The target is a DUF3427 domain-containing protein from Methanogenium.

Target sequence: MNTSESLNLFSLYSRNDLKKLFQIEDATINNGIFKPKGHSSVWLFVTKNKTLDRTNYYDDLSDRKLTFEGQTAGRTDGMILDHEEDGNEIILFYREKRDEHPKYAFKYCGRFQYVSHSRDKPKRFDLHAMDLGVSDS

Starting nanobody, numbered sequentially along the chain: QVQLQESGGGLVQPGGSLRLSCIASGRTDSTFLFGWFRQVPGKERTFVSGIERDSDSTYYVNSVKGRFTISRDRAKNTVYLQMNSLKPEDTAVYYCAAVGRNLVTMYWGQGTQVTVSS

Predicted starting complex, target first:
């Protein structure tokens, strides 16, 4: 099932909120990239972040484009690269600061599509916002 | 900065109709989407409908699909929400919003009350 169908665009969700809503017991939800069992969705938890030299952002959402760094060793790269082939949507939970919202929540920003990547270990992914993942139920 | 001003709220019976208007002024070149949100006391604002600034593509939450229609008049810088077949659960304060291209920056109007009651 596409979990985007149970979410309200631009609403706030903590990881605990999502655990309750989708009955998630898997601790890997605490990672930046998570695929809940039994669903056709990859969840991205992205906090805006700067490069080590503080001159640029490497995790950023702007102009409907998401750039972010994948898992350092590349263990979850396939979830992003192959999402269309695997029949999975990618959906974004985004915040600009860790404690910006109560309960360390993220804003749900809808569905995204893989566009390209560069570098390796970690890869740097470029994704585009799609039709905003408006719920259809 | 964009400024938003709503109008058109009121009291209406179940099954009735209302048309909300939102006049946008100021700079809108950083706006991705104009939208309507609604808020019931004690709860957060939730997305209802939106229209993309550039493409006029429209979005609706399921609970209002087929009943609400978002549209805009570009010449008047005005966004409309036509609300038909209103139900008591549509009772809320409705806010016009401009959603930035980063999808998280929000500009809000002051809100207009819609009450659906017999």
């Amino acid at each position: 099932m596409n979990t985007s169908e149970s979410l309200n665009l631009f609403s706030l969700y903590s990881r605990n909120d999502l655990k309750k809503l989708f009955q998630i017991e898997d601790a890997t939800i605490n990672n930046g990239i998570f695929k809940p069992k039994g669903h056709s969705s990859v969840w991205l938890f992205v906090t805006k972040n700067k490069t080590l030299d503080r001159t640029n952002y490497y995790d950023d959402l702007s102009d409907r484009k998401l750039t972010f760094e994948g898992q350092t060793a590349g263990r979850t790269d396939g979830m992003i690269l192959d999402h269309e082939e695997d029949g999975n949507e990618i959906i974004l939970f985004y915040r600009e600061k860790r404690d910006e919202h109560p309960k360390y929540a993220f804003k749900y920003c809808g569905r995204f599509q893989y566009v390209s990547h560069s570098r390796d270990k970690p890869k740097r992914f470029d994704l585009h916002a799609m039709d905003l993942g408006v719920s259809d139920s | 900065q964009v400024q938003l001003q709503e109008s058109g709220g009121g009291l209406v019976q179940p099954g009735g109709s209302l048309r909300l208007s939102c006049i946008a002024s100021g700079r809108t070149d950083s706006t991705f989407l104009f939208g309507w949100f609604r808020q019931v006391p004690g709860k957060e604002r939730t997305f209802v409908s939106g229209i993309e600034r550039d493409s006029d593509s429209t979005y609706y939450v399921n609970s209002v699909k087929g009943r609400f229609t978002i549209s805009r008049d570009r010449a008047k810088n005005t966004v409309y929400l036509q609300m038909n077949s209103l139900k008591p659960e549509d009772t809320a304060v409705y806010y016009c919003a401009a959603v930035g291209r980063n999808l998280v920056t929000m500009y809000w109007g002051q809100g207009t009350q819609v009450t659906v009651s017999s």

All structures and binding outcomes here are predictions, with no experimental measurement behind them.

## Mutant 1: N102L and L103Y

With N102L and L103Y, predicted association is strongly disfavored relative to the template, the best design so far, here the starting nanobody. In its CDR3 loop, N102 grazes target L61, S62 and E96, while L103 rests against target L61 and C109. The mutant cannot be placed reliably, and neither mutation can be blamed alone.

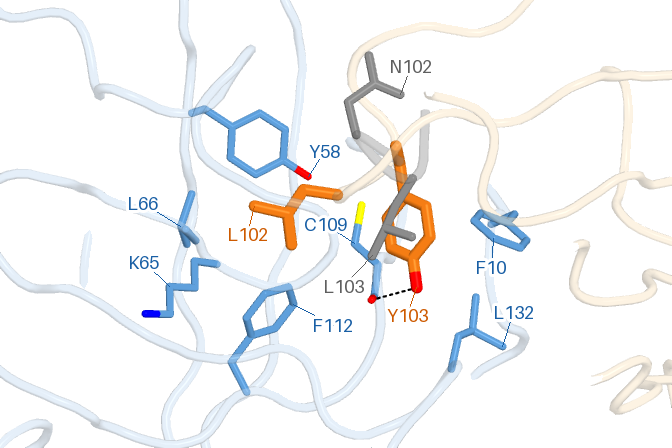
N102L and L103Y with target F10, Y58, K65, L66, C109, F112 and L132, with old side chains gray, new ones orange and target residues blue. In every panel, a dashed line is a polar contact in that particular model; the text follows the consensus of the predictions, so the two can differ.

## Mutant 2: F32V and L33F

The predicted verdict on F32V with L33F, both in CDR1, is an impaired binder. Position 32 still meets target R64 and L132, and F33 spreads across target L9, F10 and L132, where leucine only brushed L132. However, the pose shifts: framework F47 leaves target L9 and F10, and binder E52 loses its salt bridge to target R64. These losses may outweigh the new packing.

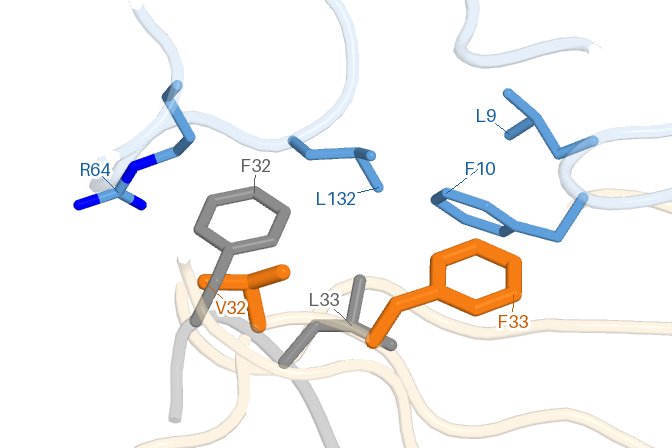
F32V and L33F with target L9, F10, R64 and L132.

## Mutant 3: N102M

The computed affinity with N102M trails the template's by far. A long, nonpolar side chain replaces a short amide, and no dependable pose remains. The asparagine's faint contacts do not explain so large a loss.

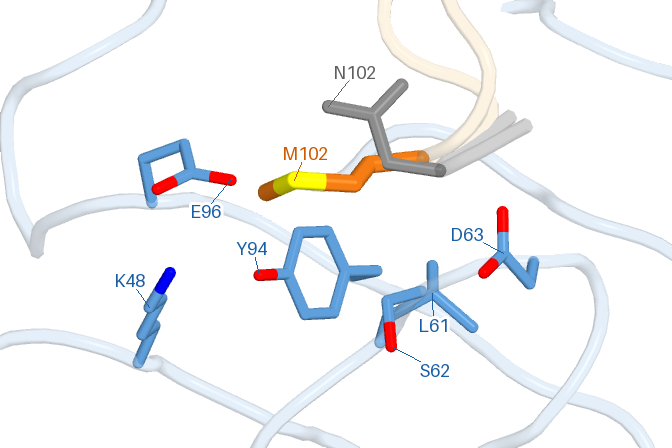
N102M with target K48, L61, S62, D63, Y94 and E96.

## Mutant 4: N102Q

N102Q greatly weakens predicted binding, again leaving the pose uncertain. Glutamine keeps the amide and adds just one methylene, which suggests that this CDR3 position is sensitive to side-chain geometry.

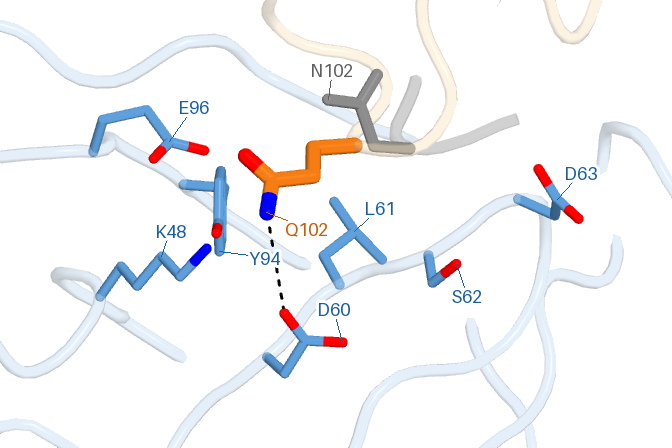
N102Q with target L61, S62, D63, Y94 and E96.

## Mutant 5: L103I

For the binder carrying L103I, modelled association is strongly disfavored. Isoleucine keeps leucine's contacts with target L61 and C109 and adds L132. Elsewhere, binder E52 trades its salt bridge with target R64 for a hydrogen bond to the G133 backbone, and binder V104 leaves target E96. Branching nearer the backbone may change how CDR3 sits.

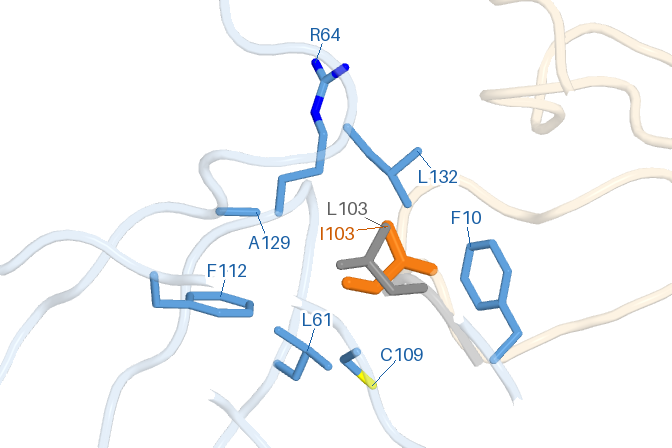
L103I with target F10, L61, C109 and L132.

## Mutant 6: Y59H and N102T

Y59H with N102T yields an impaired binder in the prediction. In CDR2, tyrosine lay against target D131 and L132, whereas histidine keeps L132 and hydrogen-bonds to the D131 backbone. T102 grazes only target L61, and binder V104 loses its packing against target K107. Either mutation could be responsible.

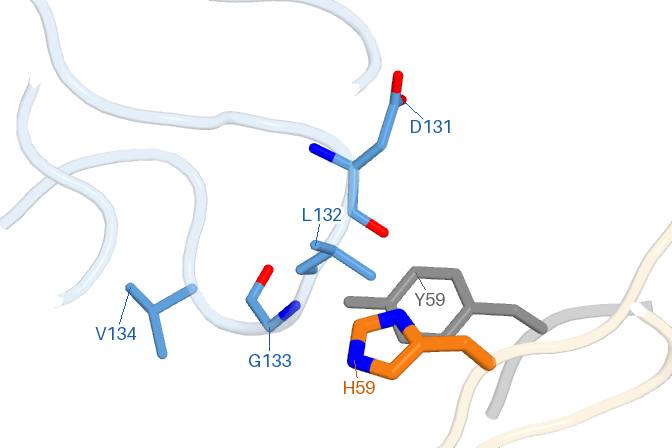
Y59H with target D131, L132, G133 and V134.

## Mutant 7: L33P

The expected affinity with L33P falls far below the template's. The leucine hardly reached target L132, yet the mutant has no reliable pose. Proline restricts the backbone and removes its amide hydrogen, so it may distort CDR1.

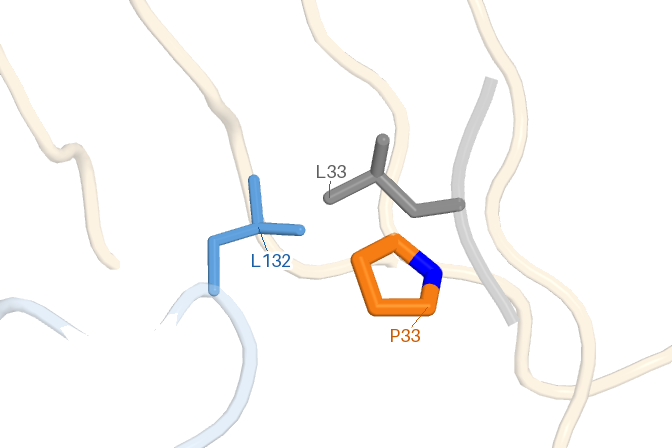
L33P with target L132.

## Mutant 8: R101T and L103F

R101T with L103F improves predicted binding, and this mutant becomes the template. T101 gives up arginine's salt bridge to target D63 but keeps the packing and the hydrogen bond between their backbones. F103 retains target L61 and C109 and also reaches F10, D63 and L132. The ring plausibly fills this largely hydrophobic patch better than leucine, although neither mutation is tested alone.

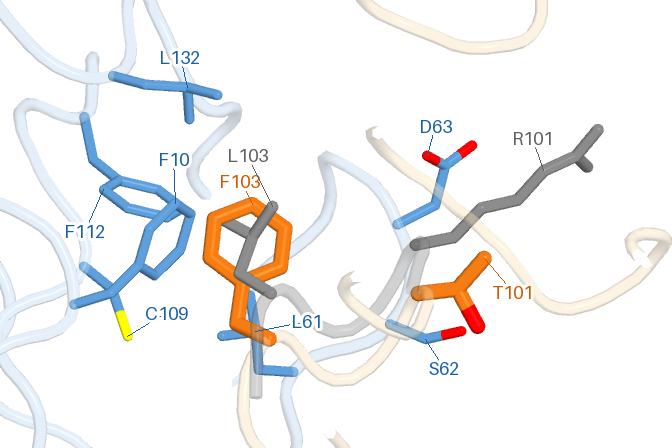
R101T and L103F with target F10, L61, D63, C109 and L132.

## Mutant 9: N102S and F103Y

With N102S and F103Y, computed association is strongly disfavored relative to the new template. There, N102 packs against target E96 and hydrogen-bonds to it, but serine keeps only the bond. Y103 loses target D63 and L132 while gaining a backbone hydrogen bond to K107. Its hydroxyl may suit the nonpolar patch poorly, but losing N102 could also explain the result.

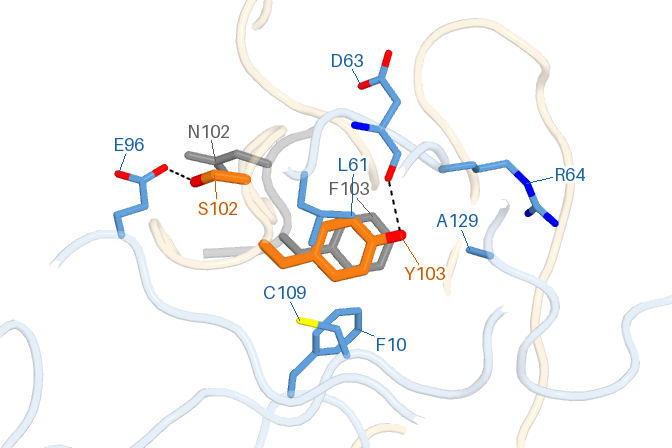
N102S and F103Y with target F10, L61, D63, E96 and C109.

## Mutant 10: L33D

The predicted verdict on L33D is an improved binder, and the mutation is carried forward. Where leucine only skimmed target L132, aspartate lies against it and forms a salt bridge with target R64. The pose shifts: binder F32 leaves both residues, while binder E52 gains packing against R64 and binder T101 hydrogen-bonds to its backbone. Pairing an acid with this arginine probably drives the gain.

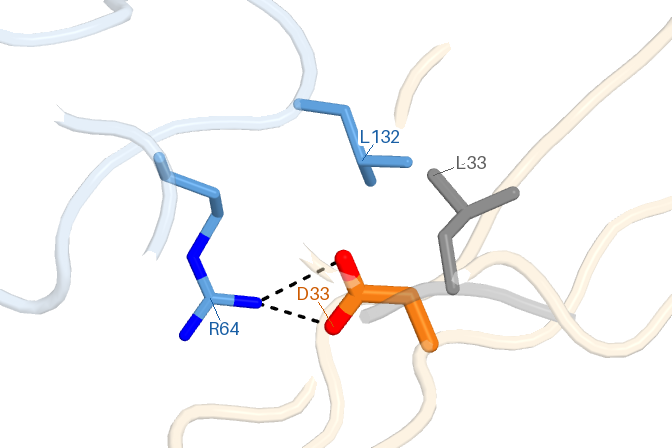
L33D with target R64 and L132.

## Mutant 11: V104S

The modelled affinity with V104S trails the template's by a wide margin. This CDR3 valine sits against target Y94 and E96, whereas serine only brushes them, along with E100 and K107. The smaller, polar side chain probably offers too little surface for packing.

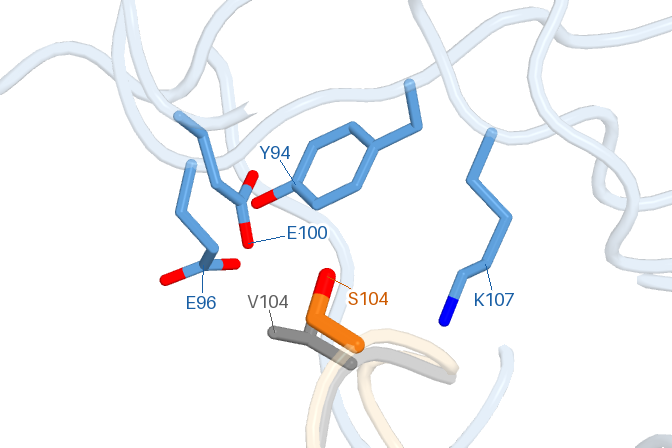
V104S with target Y94, E96, E100 and K107.

## Mutant 12: N102I and M106F

N102I with M106F sharply weakens predicted binding. In the template's CDR3, N102 lightly touches target L61, S62, Y94 and E96, and M106 leans on target F10. The mutant has no trustworthy pose. This fits the earlier sensitivity of position 102 and leaves the effect of M106F unknown.

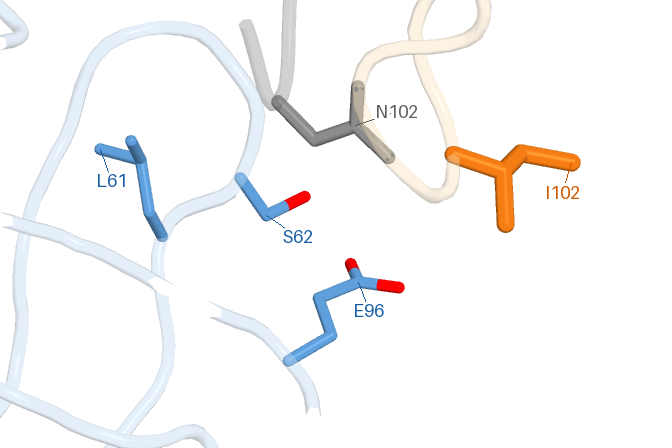
N102I laid onto the template's pose, with target L61, S62 and E96.

## Mutant 13: Y59I and V99I

For the binder carrying Y59I and V99I, predicted association is favored over the template, which it now replaces. I59 keeps target D131 but loses L9. In CDR3, I99 keeps target F10 and reaches L132, while binder F103 gains target F112 and L132. Fuller hydrophobic packing is a likely reason, though the two mutations' contributions cannot be separated.

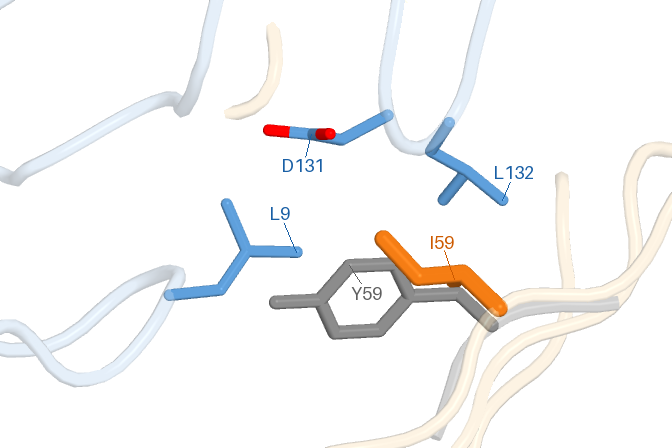
Y59I with target L9, D131 and L132.

## Mutant 14: I59P and V104T

I59P with V104T is computed to be an impaired binder. P59 keeps target D131 and adds L132. T104 still meets target Y94 and E96 but loses the backbone hydrogen bond to K107. Despite new polar contacts from CDR2, binder I99 leaves target F10 and binder T101 leaves target R64. Proline's rigidity or threonine's polarity could be unsettling the fit.

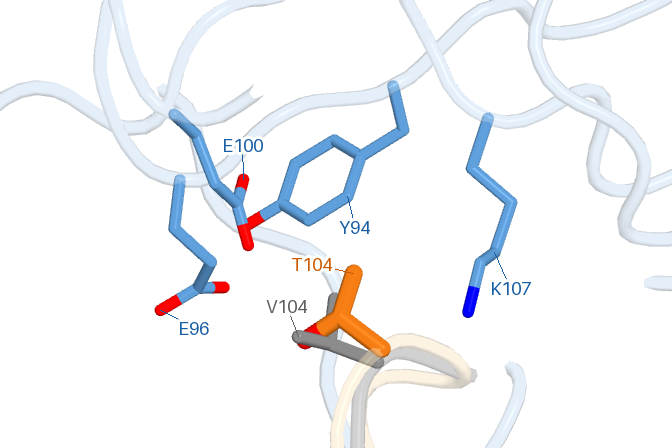
V104T with target Y94, E96, E100 and K107.

## Mutant 15: T101W

The predicted affinity with T101W roughly equals the template's, so threonine stays. Both residues lie against target D63 and R64 and form backbone-to-backbone hydrogen bonds with them. The large ring finds no new partner, suggesting that the backbone matters most here.

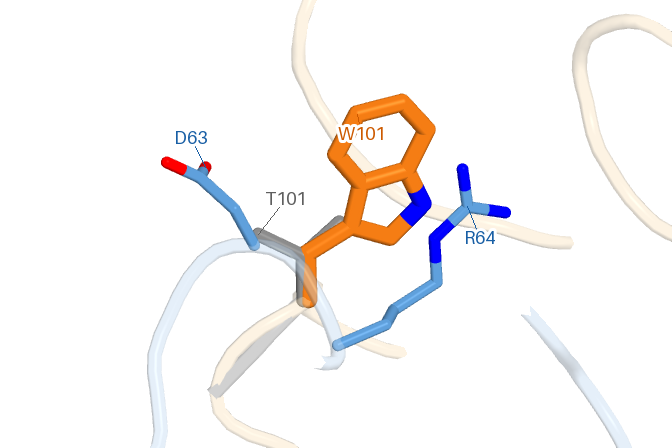
T101W with target D63 and R64.

## Mutant 16: T101S

T101S has little effect on modelled binding, and the template is unchanged. Serine loses packing against target R64 and adds a hydrogen bond to the target D63 backbone. The backbone pairing with both residues persists, which may explain why small and large side chains fare alike.

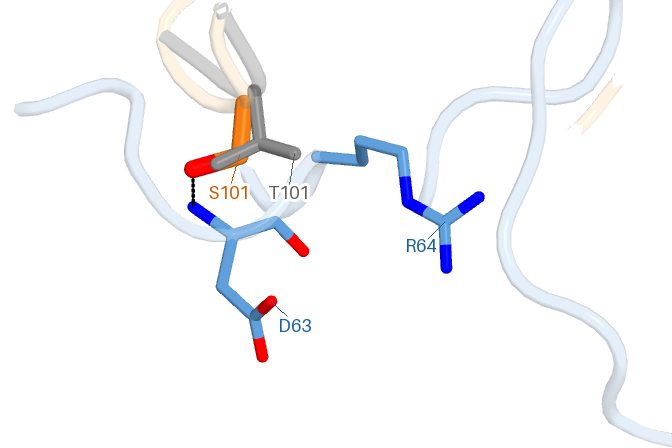
T101S with target D63 and R64.

## Mutant 17: E52L and F103A

With E52L and F103A, predicted association is strongly disfavored. In CDR2, L52 touches target L132 but cannot reproduce glutamate's salt bridge to target R64 or hydrogen bond to S135. Phenylalanine reached target F10, L61, R64, C109, F112, A129 and L132, whereas alanine keeps only C109. The pose shifts, and binder D33 also loses its salt bridge. Lost charge pairing and lost packing may both contribute.

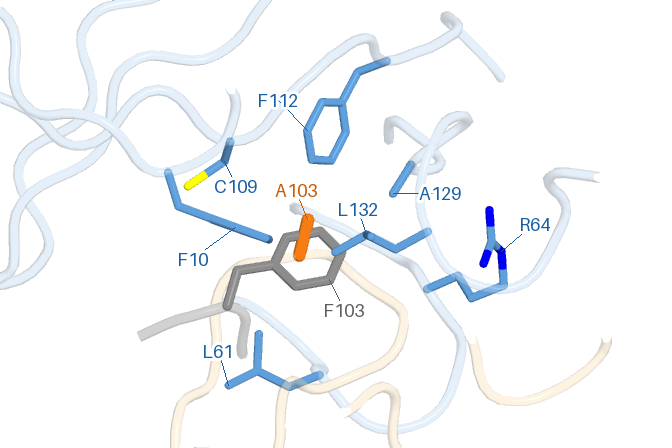
F103A with target F10, L61, R64, C109, F112, A129 and L132.

## What the predictions favor

The best design is mutant 13, which carries L33D, Y59I, V99I, R101T and L103F. Its predicted binding is far better than that of the starting nanobody, and its interface is modelled with confidence.

Final sequence: QVQLQESGGGLVQPGGSLRLSCIASGRTDSTFDFGWFRQVPGKERTFVSGIERDSDSTIYVNSVKGRFTISRDRAKNTVYLQMNSLKPEDTAVYYCAAIGTNFVTMYWGQGTQVTVSS

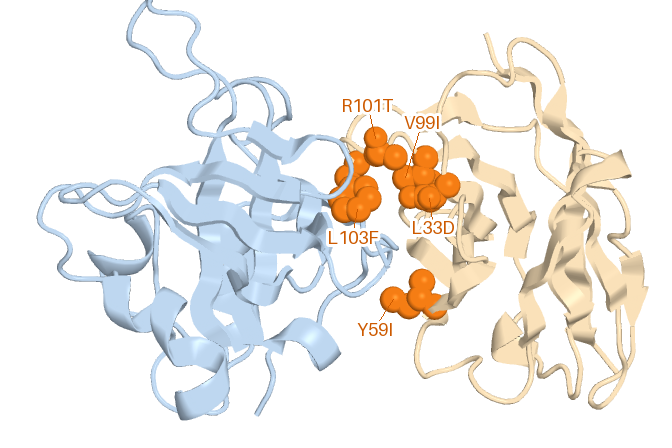
The final complex, with the target pale blue, the binder pale orange and side chains that differ from the start as orange spheres.

The predictions favor a hydrophobic center built around binder F103, whose ring covers target F10, L61, C109, F112, A129 and L132. Binder F37, F47, I99 and M106 add nonpolar packing around target F10, and binder V104 covers target Y94 and E96. Beside this center, target R64 is best matched by acids at binder positions 33 and 52. Binder position 101 pairs through its backbone and accepts threonine, serine or tryptophan.

The predictions also favor keeping binder N102 despite its light contacts, since every mutant that replaces it fares worse. They argue against proline at 33, isoleucine at 103 and serine at 104, each tested alone. Tyrosine or alanine at 103, threonine at 104 and leucine at 52 also look unfavorable, though that evidence comes only from paired mutations.